# Fitting a nanobody to an EthD family reductase

This site on an EthD family reductase poses a mixed chemical problem: oily side chains lie beside charged ones on a helical surface bordered by a strand. A binder must cover the site while compensating any polar group it deprives of water.

Target sequence: MFKVTIFYPVKENDWFDMEYYLQKHVPLSRSVFGKSLKGLAIEEAYNDEKNETYQYLYKVIGHLFFEKVEDFYLNFLPNEELLRKDSENYTNVDPILQICRVIVCDHYE

Starting nanobody: QLQLVESGGGLVQAGGSMRLSCAASRNIEDLVVGWHRQAPGKQRELVAKIFLDITFYADSVKGRFTISRDNTKNTVYLQMNSLKVEDTAVYYCAASLFPRWEAYWGQGTQVTVSS

This is the structural model for those sequences.
């Protein structure tokens, strides 16, 4: 199993519209990847007001799970421009993508 | 900075063949490189992409067009066979630096297919 992580770094004068992202961009991404998408997680930076020295690096992080890395490439490459253009509606931050092989993914209740 | 220069466009009769070239100003082994086209009065559309050993083709060109690359010449090619009048467009080379979302475009080359 593989995971593509999408990092939106903190930068000067950045903005991120979480409502548009969740209501428009995430559904667009689900449509692009279809059945190949085996999991999705969206994370927002935690601002710990009790710990004034804590500084987060990324405002938002997305996680896309695939059985094979080819499933990401084959769906992403033809839709790259569509996804990049839509990002202008929710952020001025250029994301950083990282592909990882999933070594352990456990759920505890 | 990445510079892309297209060449090889021109006039060709329907049923004919033509090869487009996209010369890059740097090594292309780690680039996502594609060809897009814009016909008069239409939106720009993806034609073909290549990244590593993965290729993609639009349905309208599949089986007729072939994208390839020569890493020693920093050049991506689009071989266009069985050309149709509907293939008439300005063809643009585009490249992006995976995993970053930085995209670069050439100035385009005109392909005209006459009946």
């Amino acid at each position: 199993m593989f995971k593509v992580t999408i990092f939106y770094p903190v930068k000067e004068n950045d903005w991120f519209d979480m409502e548009y992202y969740l209501q428009k961009h995430v559904p667009l991404s689900r449509s692009v990847f279809g059945k190949s998408l085996k999991g999705l997680a969206i994370e927002e930076a935690y601002n710990d007001e009790k710990n004034e020295t804590y500084q987060y690096l990324y405002k938002v992080i997305g996680h896309l799970f695939f059985e094979k890395v080819e499933d990401f490439y084959l769906n992403f490459l033809p839709n790259e421009e569509l996804l990049r253009k839509d990002s202008e509606n929710y952020t001025n931050v250029d994301p950083i993508l990282q592909i990882c092989r999933v070594i352990v993914c456990d759920h505890y209740e | 900075q990445l510079q892309l220069v297209e060449s090889g466009g021109g006039l060709v009769q329907a049923g004919g063949s033509m090869r487009l070239s996209c010369a890059a100003s740097r090594n292309i082994e780690d680039l996502v490189v594609g060809w897009h086209r814009q016909a008069p009065g239409k939106q720009r559309e993806l034609v073909a992409k290549i990244f590593l050993d993965i290729t993609f083709y639009a349905d309208s060109v599949k089986g007729r067009f072939t994208i390839s690359r020569d890493n020693t010449k920093n050049t991506v090619y689009l071989q266009m066979n069985s050309l149709k009048v509907e293939d008439t467009a300005v063809y643009y080379c585009a490249a992006s630096l995976f995993p970053r979302w930085e995209a670069y475009w050439g100035q385009g080359t005109q392909v005209t297919v006459s009946s």

All structures and binding outcomes here are computed predictions, with no assay behind them. Numbering runs sequentially along each chain rather than following an antibody scheme. Substitutions are always in the binder, and each candidate is built from and compared with the current lead, initially the starting nanobody.

## The helical face

In CDR2, binder Phe56 rests on target Pro78; in CDR3, Ser96 hydrogen-bonds to target Glu80. Do Phe56 to Val and Ser96 to Arg favour or disfavour binding?

Prediction: They strongly favour it, and this candidate becomes the current lead. The pose shifts, Val56 touches target Leu77 and Pro78, and Arg96 forms a salt bridge with target Glu80. Charge pairing and broader CDR2 packing may both contribute.

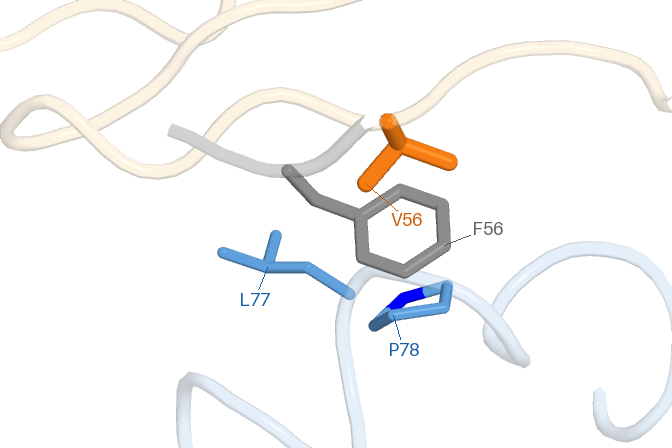
Phe56 to Val near target Leu77 and Pro78, with the old side chain gray, the new one orange and target residues blue. Only one of the repeated predictions is pictured each time, with dashes for its possible hydrogen bonds; the text goes by what most predictions agree on, which may be fewer bonds.

In CDR2, Lys49 hydrogen-bonds to the backbone of target Leu77 and pairs with target Glu80 and Glu81. Binder Leu52 touches target Tyr73, and Val56 covers target Leu77 and Pro78. Should Lys49 to Gln, Leu52 to Gln and Val56 to Leu weaken binding?

Prediction: Yes, greatly. Leu56 keeps its partners, but both glutamines only graze the target. Losing the lysine's bonds is a plausible cause.

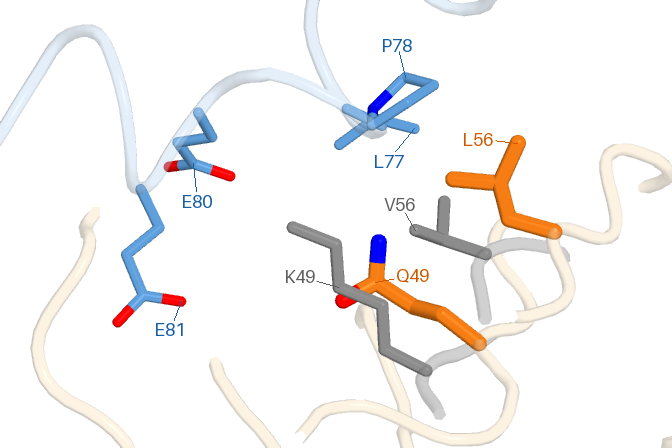
Lys49 to Gln and Val56 to Leu beside target Leu77, Pro78, Glu80 and Glu81.

Besides Lys49 at the glutamates, binder Phe51 meets target Tyr73 and Leu77, and Trp101 meets target Glu80 and Arg84. Do Lys49 to Gly, Phe51 to Tyr and Trp101 to Phe improve recognition?

Prediction: No, recognition worsens. The binder docks differently, with Tyr51 on target Tyr73 and Phe101 in the hydrophobic patch around target Phe76. Gly49 makes no lasting contact, suggesting a lost anchor.

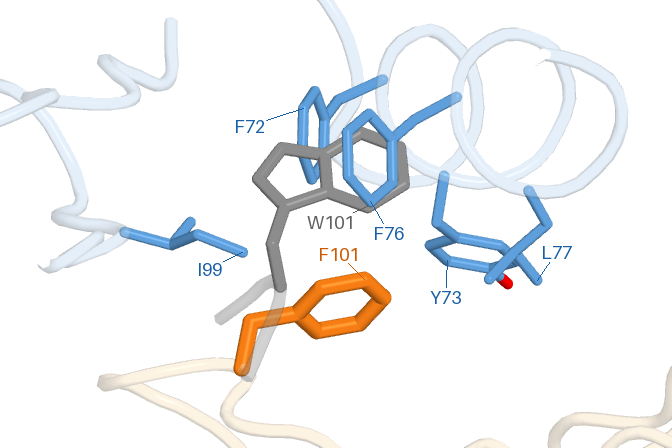
Trp101 to Phe near target Tyr73, Phe76 and Leu77, with the old binder overlaid on the new pose.

## The aromatic patch and adjoining strand

In CDR3, Arg96 pairs with target Glu80, while Phe98 nestles among target Phe72, Tyr73, Phe76 and Leu77. Could Arg96 to Lys and Phe98 to Ile boost binding?

Prediction: No, binding likely stays level, and the current lead stands. Lys96 preserves the salt bridge, while Ile98 reaches only target Tyr73. A new backbone hydrogen bond between binder Pro99 and target Leu97 may offset the lost packing.

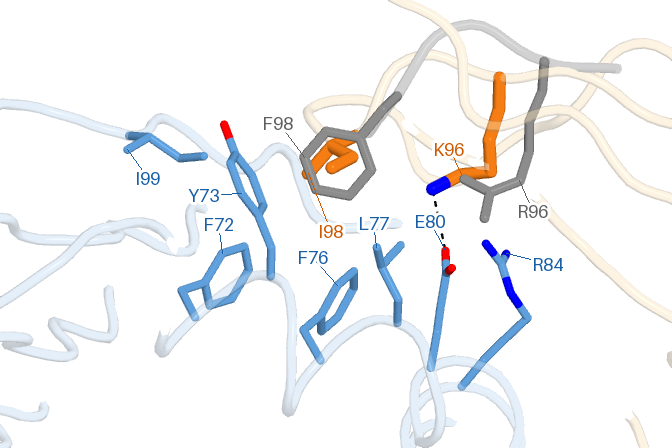
Phe98 to Ile and Arg96 to Lys near target Tyr73, Phe76 and Glu80.

Binder Ile54 lies against target Tyr73, Leu74 and Leu77, and Pro99 against target Leu97. Would Ile54 to Met and Pro99 to Tyr raise or lower binding?

Prediction: Lower it, most likely. Met54 misses target Leu74, and Tyr99 gains no partner, so the longer side chains may fit less neatly.

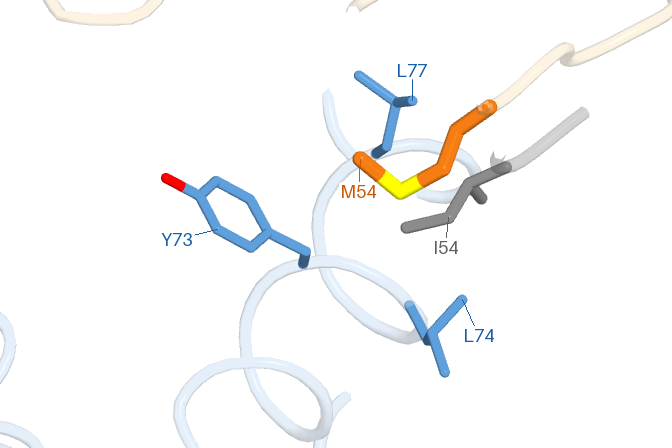
Ile54 to Met beside target Tyr73, Leu74 and Leu77.

With Arg96 paired to target Glu80 and Pro99 touching target Leu97, do Arg96 to Lys and Pro99 to Thr favour or disfavour binding?

Prediction: They do neither, and are not kept. The salt bridge persists and Thr99 adds a backbone hydrogen bond with target Leu97. The added contacts do not explain the level result.

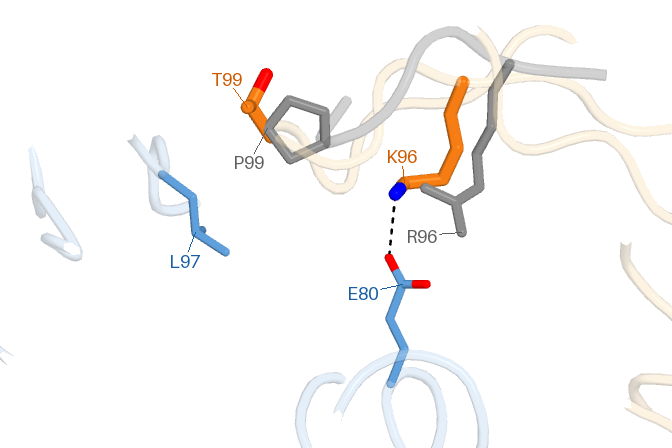
Pro99 to Thr and Arg96 to Lys with target Glu80 and Leu97.

Binder Lys49 holds the target's glutamates, Phe98 its aromatic patch, and Trp101 its Glu80 and Arg84. Should a candidate with Lys49 to Asn, Phe98 to Arg and Trp101 to Phe bind worse?

Prediction: Yes, far worse. No reliable pose emerges, so lost salt bridges and a charge facing oily surface are only possible explanations.

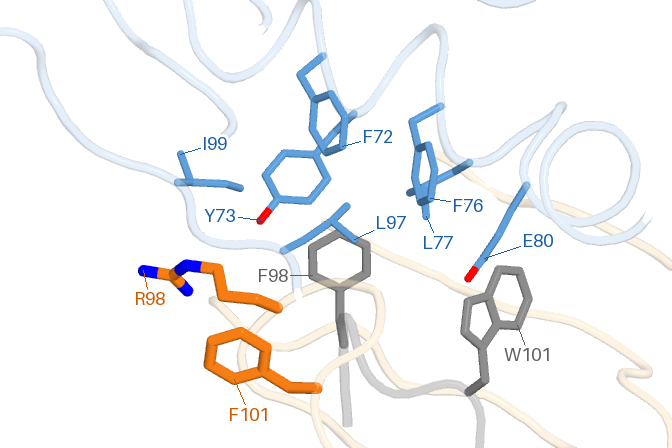
Phe98 to Arg and Trp101 to Phe near target Tyr73, Phe76 and Glu80.

Binder Phe98 occupies the aromatic patch, with Pro99 alongside on target Leu97. Do Phe98 to Ile and Pro99 to Thr improve recognition?

Prediction: Yes, recognition improves, and both enter the current lead. Ile98 contacts target Tyr73, Phe76 and Leu77, while Thr99 touches target Ile99. Binder Thr99 and Arg100 both hydrogen-bond to the backbone of target Leu97. Unlike proline, threonine has a backbone NH, which may help the loop follow the strand. Each substitution was neutral alongside Lys96, so they may depend on each other.

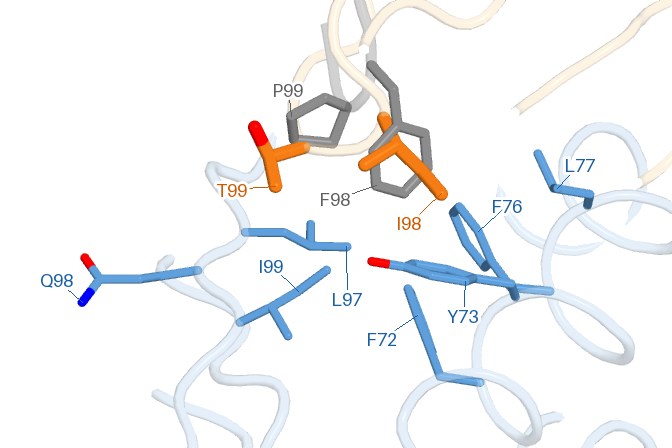
Phe98 to Ile and Pro99 to Thr near target Tyr73, Phe76, Leu97 and Ile99.

## Where oily and charged surfaces meet

In CDR1, Val32 touches target Leu77; Trp101 now lies on target Arg84, Asp94 and Pro95. Could Val32 to Tyr and Trp101 to Tyr strengthen binding?

Prediction: No, they likely reduce it sharply. Tyr101 keeps those partners, while Tyr32 extends to target Glu80 and Arg84. Binder Lys49 loses target Glu81, and Arg96 nears the like-charged target Arg84. Bulk at position 32 may disturb this charge network.

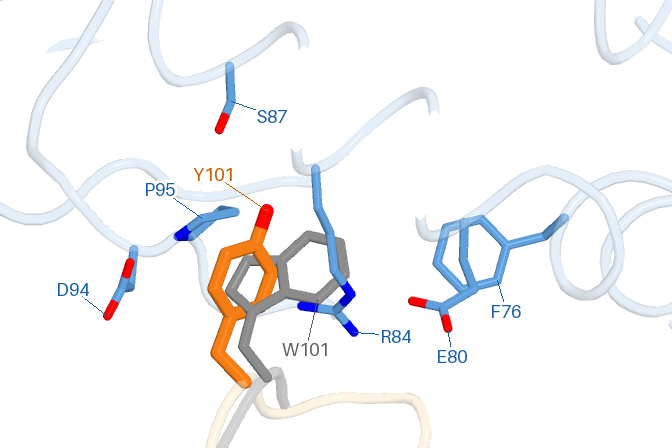
Trp101 to Tyr beside target Arg84, Asp94 and Pro95.

Binder Val56 covers target Leu77 and Pro78, and Ile98 covers target Tyr73, Phe76 and Leu77. Would Val56 to Thr and Ile98 to Glu raise or lower binding?

Prediction: Probably lower it. Glu98 hydrogen-bonds to target Tyr73, but both positions release target Leu77. Polar groups seem poor replacements for hydrocarbon here.

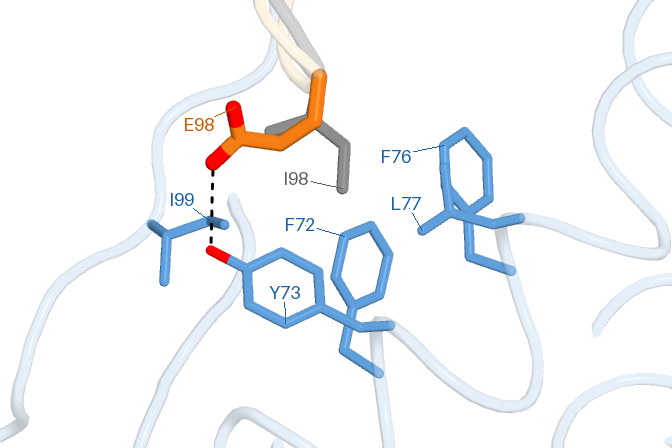
Ile98 to Glu near target Tyr73, Phe76 and Leu77.

Binder Phe51 and Ile98 both press on target Tyr73 and Leu77. Do Phe51 to Thr and Ile98 to Val favour or disfavour binding?

Prediction: They strongly disfavour it. Thr51 loses target Tyr73 and Val98 loses target Leu77, presumably because smaller side chains cannot span the patch.

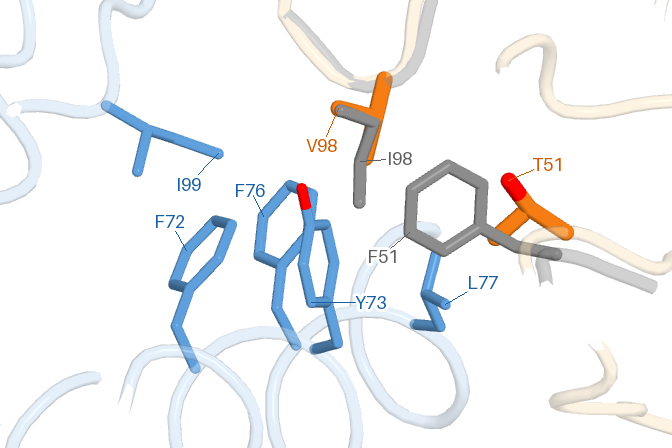
Ile98 to Val and Phe51 to Thr near target Tyr73, Phe76 and Leu77.

In CDR1, Leu31 has no stable target contact, while Val32 meets target Leu77. Should Leu31 to Tyr and Val32 to Glu weaken binding?

Prediction: No, binding stays about the same, and the current lead remains. Tyr31 stays unengaged, and Glu32 approaches the like-charged target Glu80. New CDR3 contacts with target Arg84 might compensate.

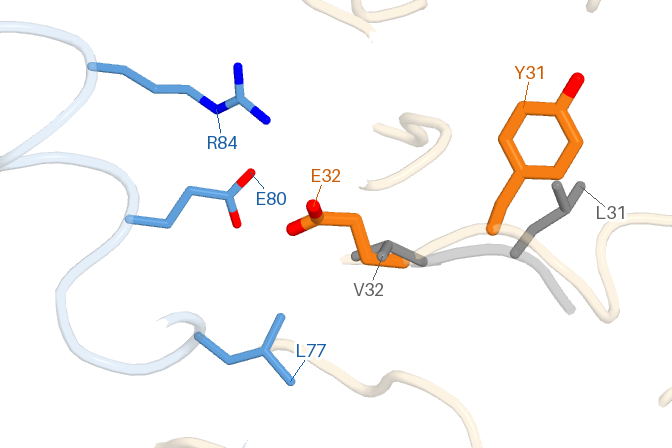
Val32 to Glu and Leu31 to Tyr with target Leu77, Glu80 and Arg84.

## The glutamates and the rim

Binder Lys49 bridges target Glu80 and Glu81, while Arg100 contacts target Ile96 and Leu97. Do Lys49 to Thr and Arg100 to Thr improve recognition?

Prediction: No, it worsens greatly. Neither threonine maintains contact, suggesting that short, neutral side chains give up holds on both helix and strand.

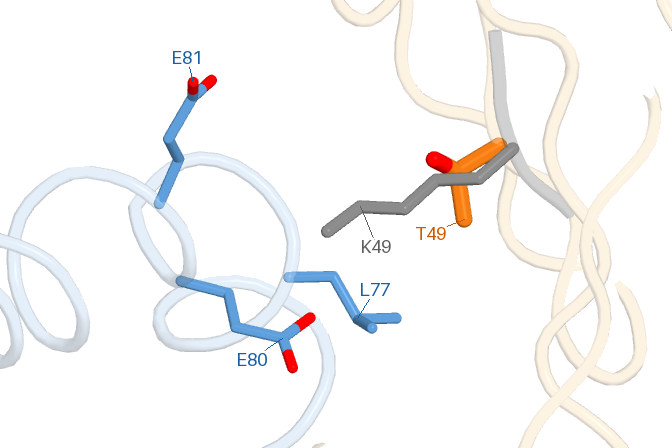
Lys49 to Thr beside target Leu77, Glu80 and Glu81.

Binder Arg96 pairs with target Glu80, and Thr99 rests on target Leu97 and Ile99. Could Arg96 to Glu and Thr99 to Ser boost binding?

Prediction: No, they likely reduce it. Glu96 pairs with target Arg84 but sits near target Glu80. Ser99 keeps the backbone bond without the packing. Repulsion and the missing methyl group could both matter.

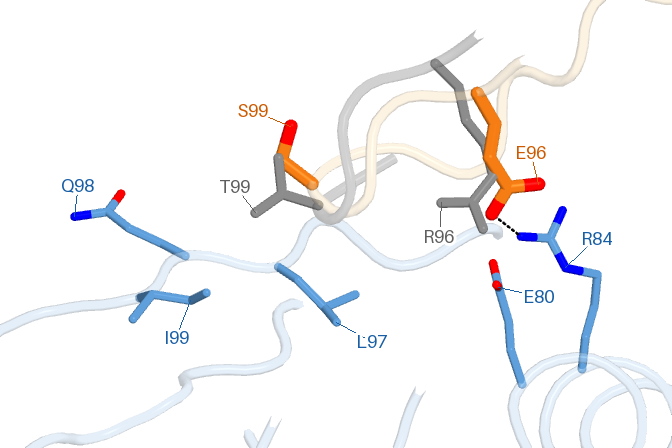
Thr99 to Ser and Arg96 to Glu near target Glu80, Arg84, Leu97 and Ile99.

Binder Lys49 engages the target's glutamates, Phe51 its Tyr73 and Leu77, and Arg100 its strand. Would Lys49 to Pro, Phe51 to Leu and Arg100 to Asn raise or lower binding?

Prediction: Most likely lower it, by a wide margin. Pro49 keeps only target Leu77, Leu51 only target Tyr73, and Asn100 disengages. Thr99 also loses its backbone bond, so the damage is probably shared.

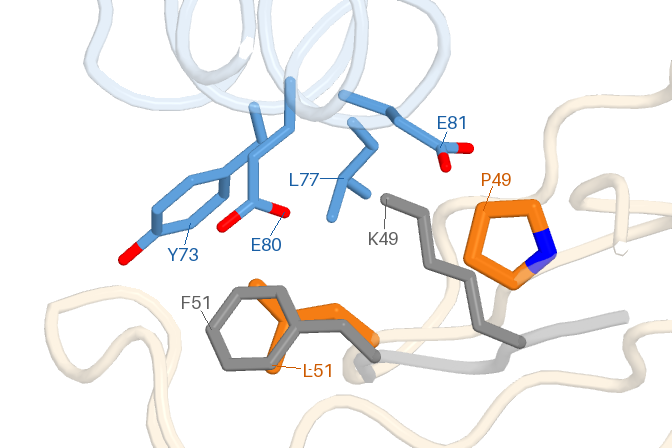
Lys49 to Pro and Phe51 to Leu beside target Tyr73, Leu77, Glu80 and Glu81.

Binder Leu52 touches target Tyr73, Arg96 pairs with target Glu80, and Trp101 covers target Arg84, Asp94 and Pro95. Do Leu52 to Lys, Arg96 to Lys and Trp101 to Tyr favour or disfavour binding?

Prediction: They favour it, and all three join the current lead. Each keeps its partners, and Tyr101 adds a backbone hydrogen bond to target Arg84, although Arg100 loses its bond to target Leu97. This exchange does not clearly explain the gain.

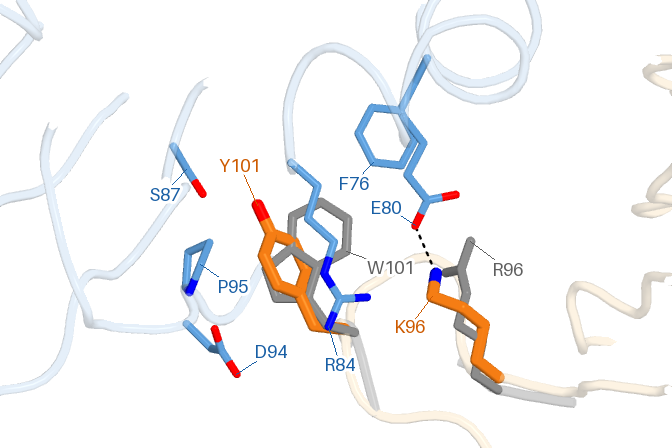
Trp101 to Tyr and Arg96 to Lys near target Glu80, Arg84, Asp94 and Pro95.

Binder Val56 still meets target Leu77 and Pro78, and Ile98 the aromatic patch. Should a candidate with Val56 to Ile and Ile98 to Arg bind worse?

Prediction: Yes, far worse. The binder cannot be placed with confidence. Burying arginine's charge seems a likelier cause than enlarging valine, though neither is tested alone.

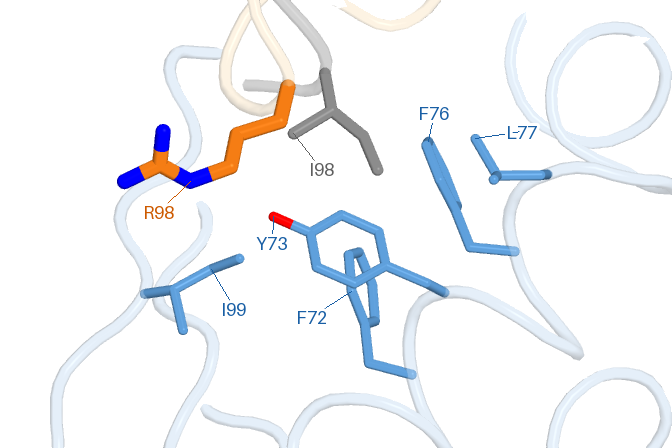
Ile98 to Arg near target Tyr73, Phe76 and Leu77.

## The whole interface

The best design carries Leu52 to Lys, Phe56 to Val, Ser96 to Lys, Phe98 to Ile, Pro99 to Thr and Trp101 to Tyr. It has a confidently modelled interface and is predicted to bind far better than the start.

Its sequence: QLQLVESGGGLVQAGGSMRLSCAASRNIEDLVVGWHRQAPGKQRELVAKIFKDITVYADSVKGRFTISRDNTKNTVYLQMNSLKVEDTAVYYCAAKLITRYEAYWGQGTQVTVSS

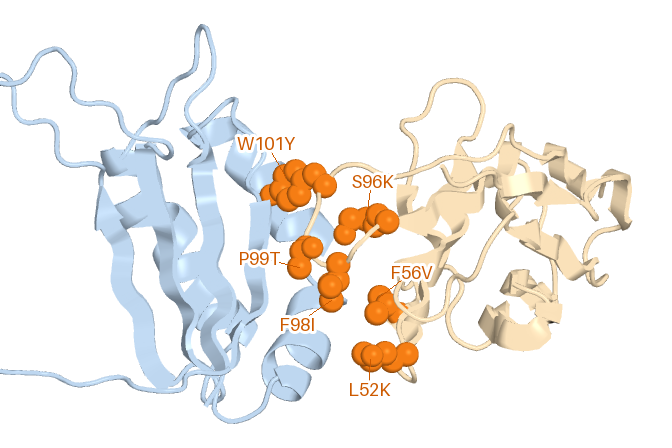
The final complex, with the target pale blue, the binder pale orange and side chains that differ from the start as orange spheres.

Because substitutions come in groups, preferences at single positions are inferences. The predictions favour positive charge facing target Glu80 and Glu81: lysine at binder position 49, and lysine or arginine at 96. Around target Tyr73 and Leu77, they favour hydrophobic cover from binder Phe51, Ile54, Val56 and Ile98. Binder Thr99 and Arg100 suit the target's strand, and an aromatic residue at 101, tyrosine in the best design, suits the rim at target Arg84 and Pro95.

The predictions argue against replacing binder Lys49, shrinking Phe51 or Arg100, putting either charge at 98 or an acid at 96, and perhaps adding a bulky ring at 32.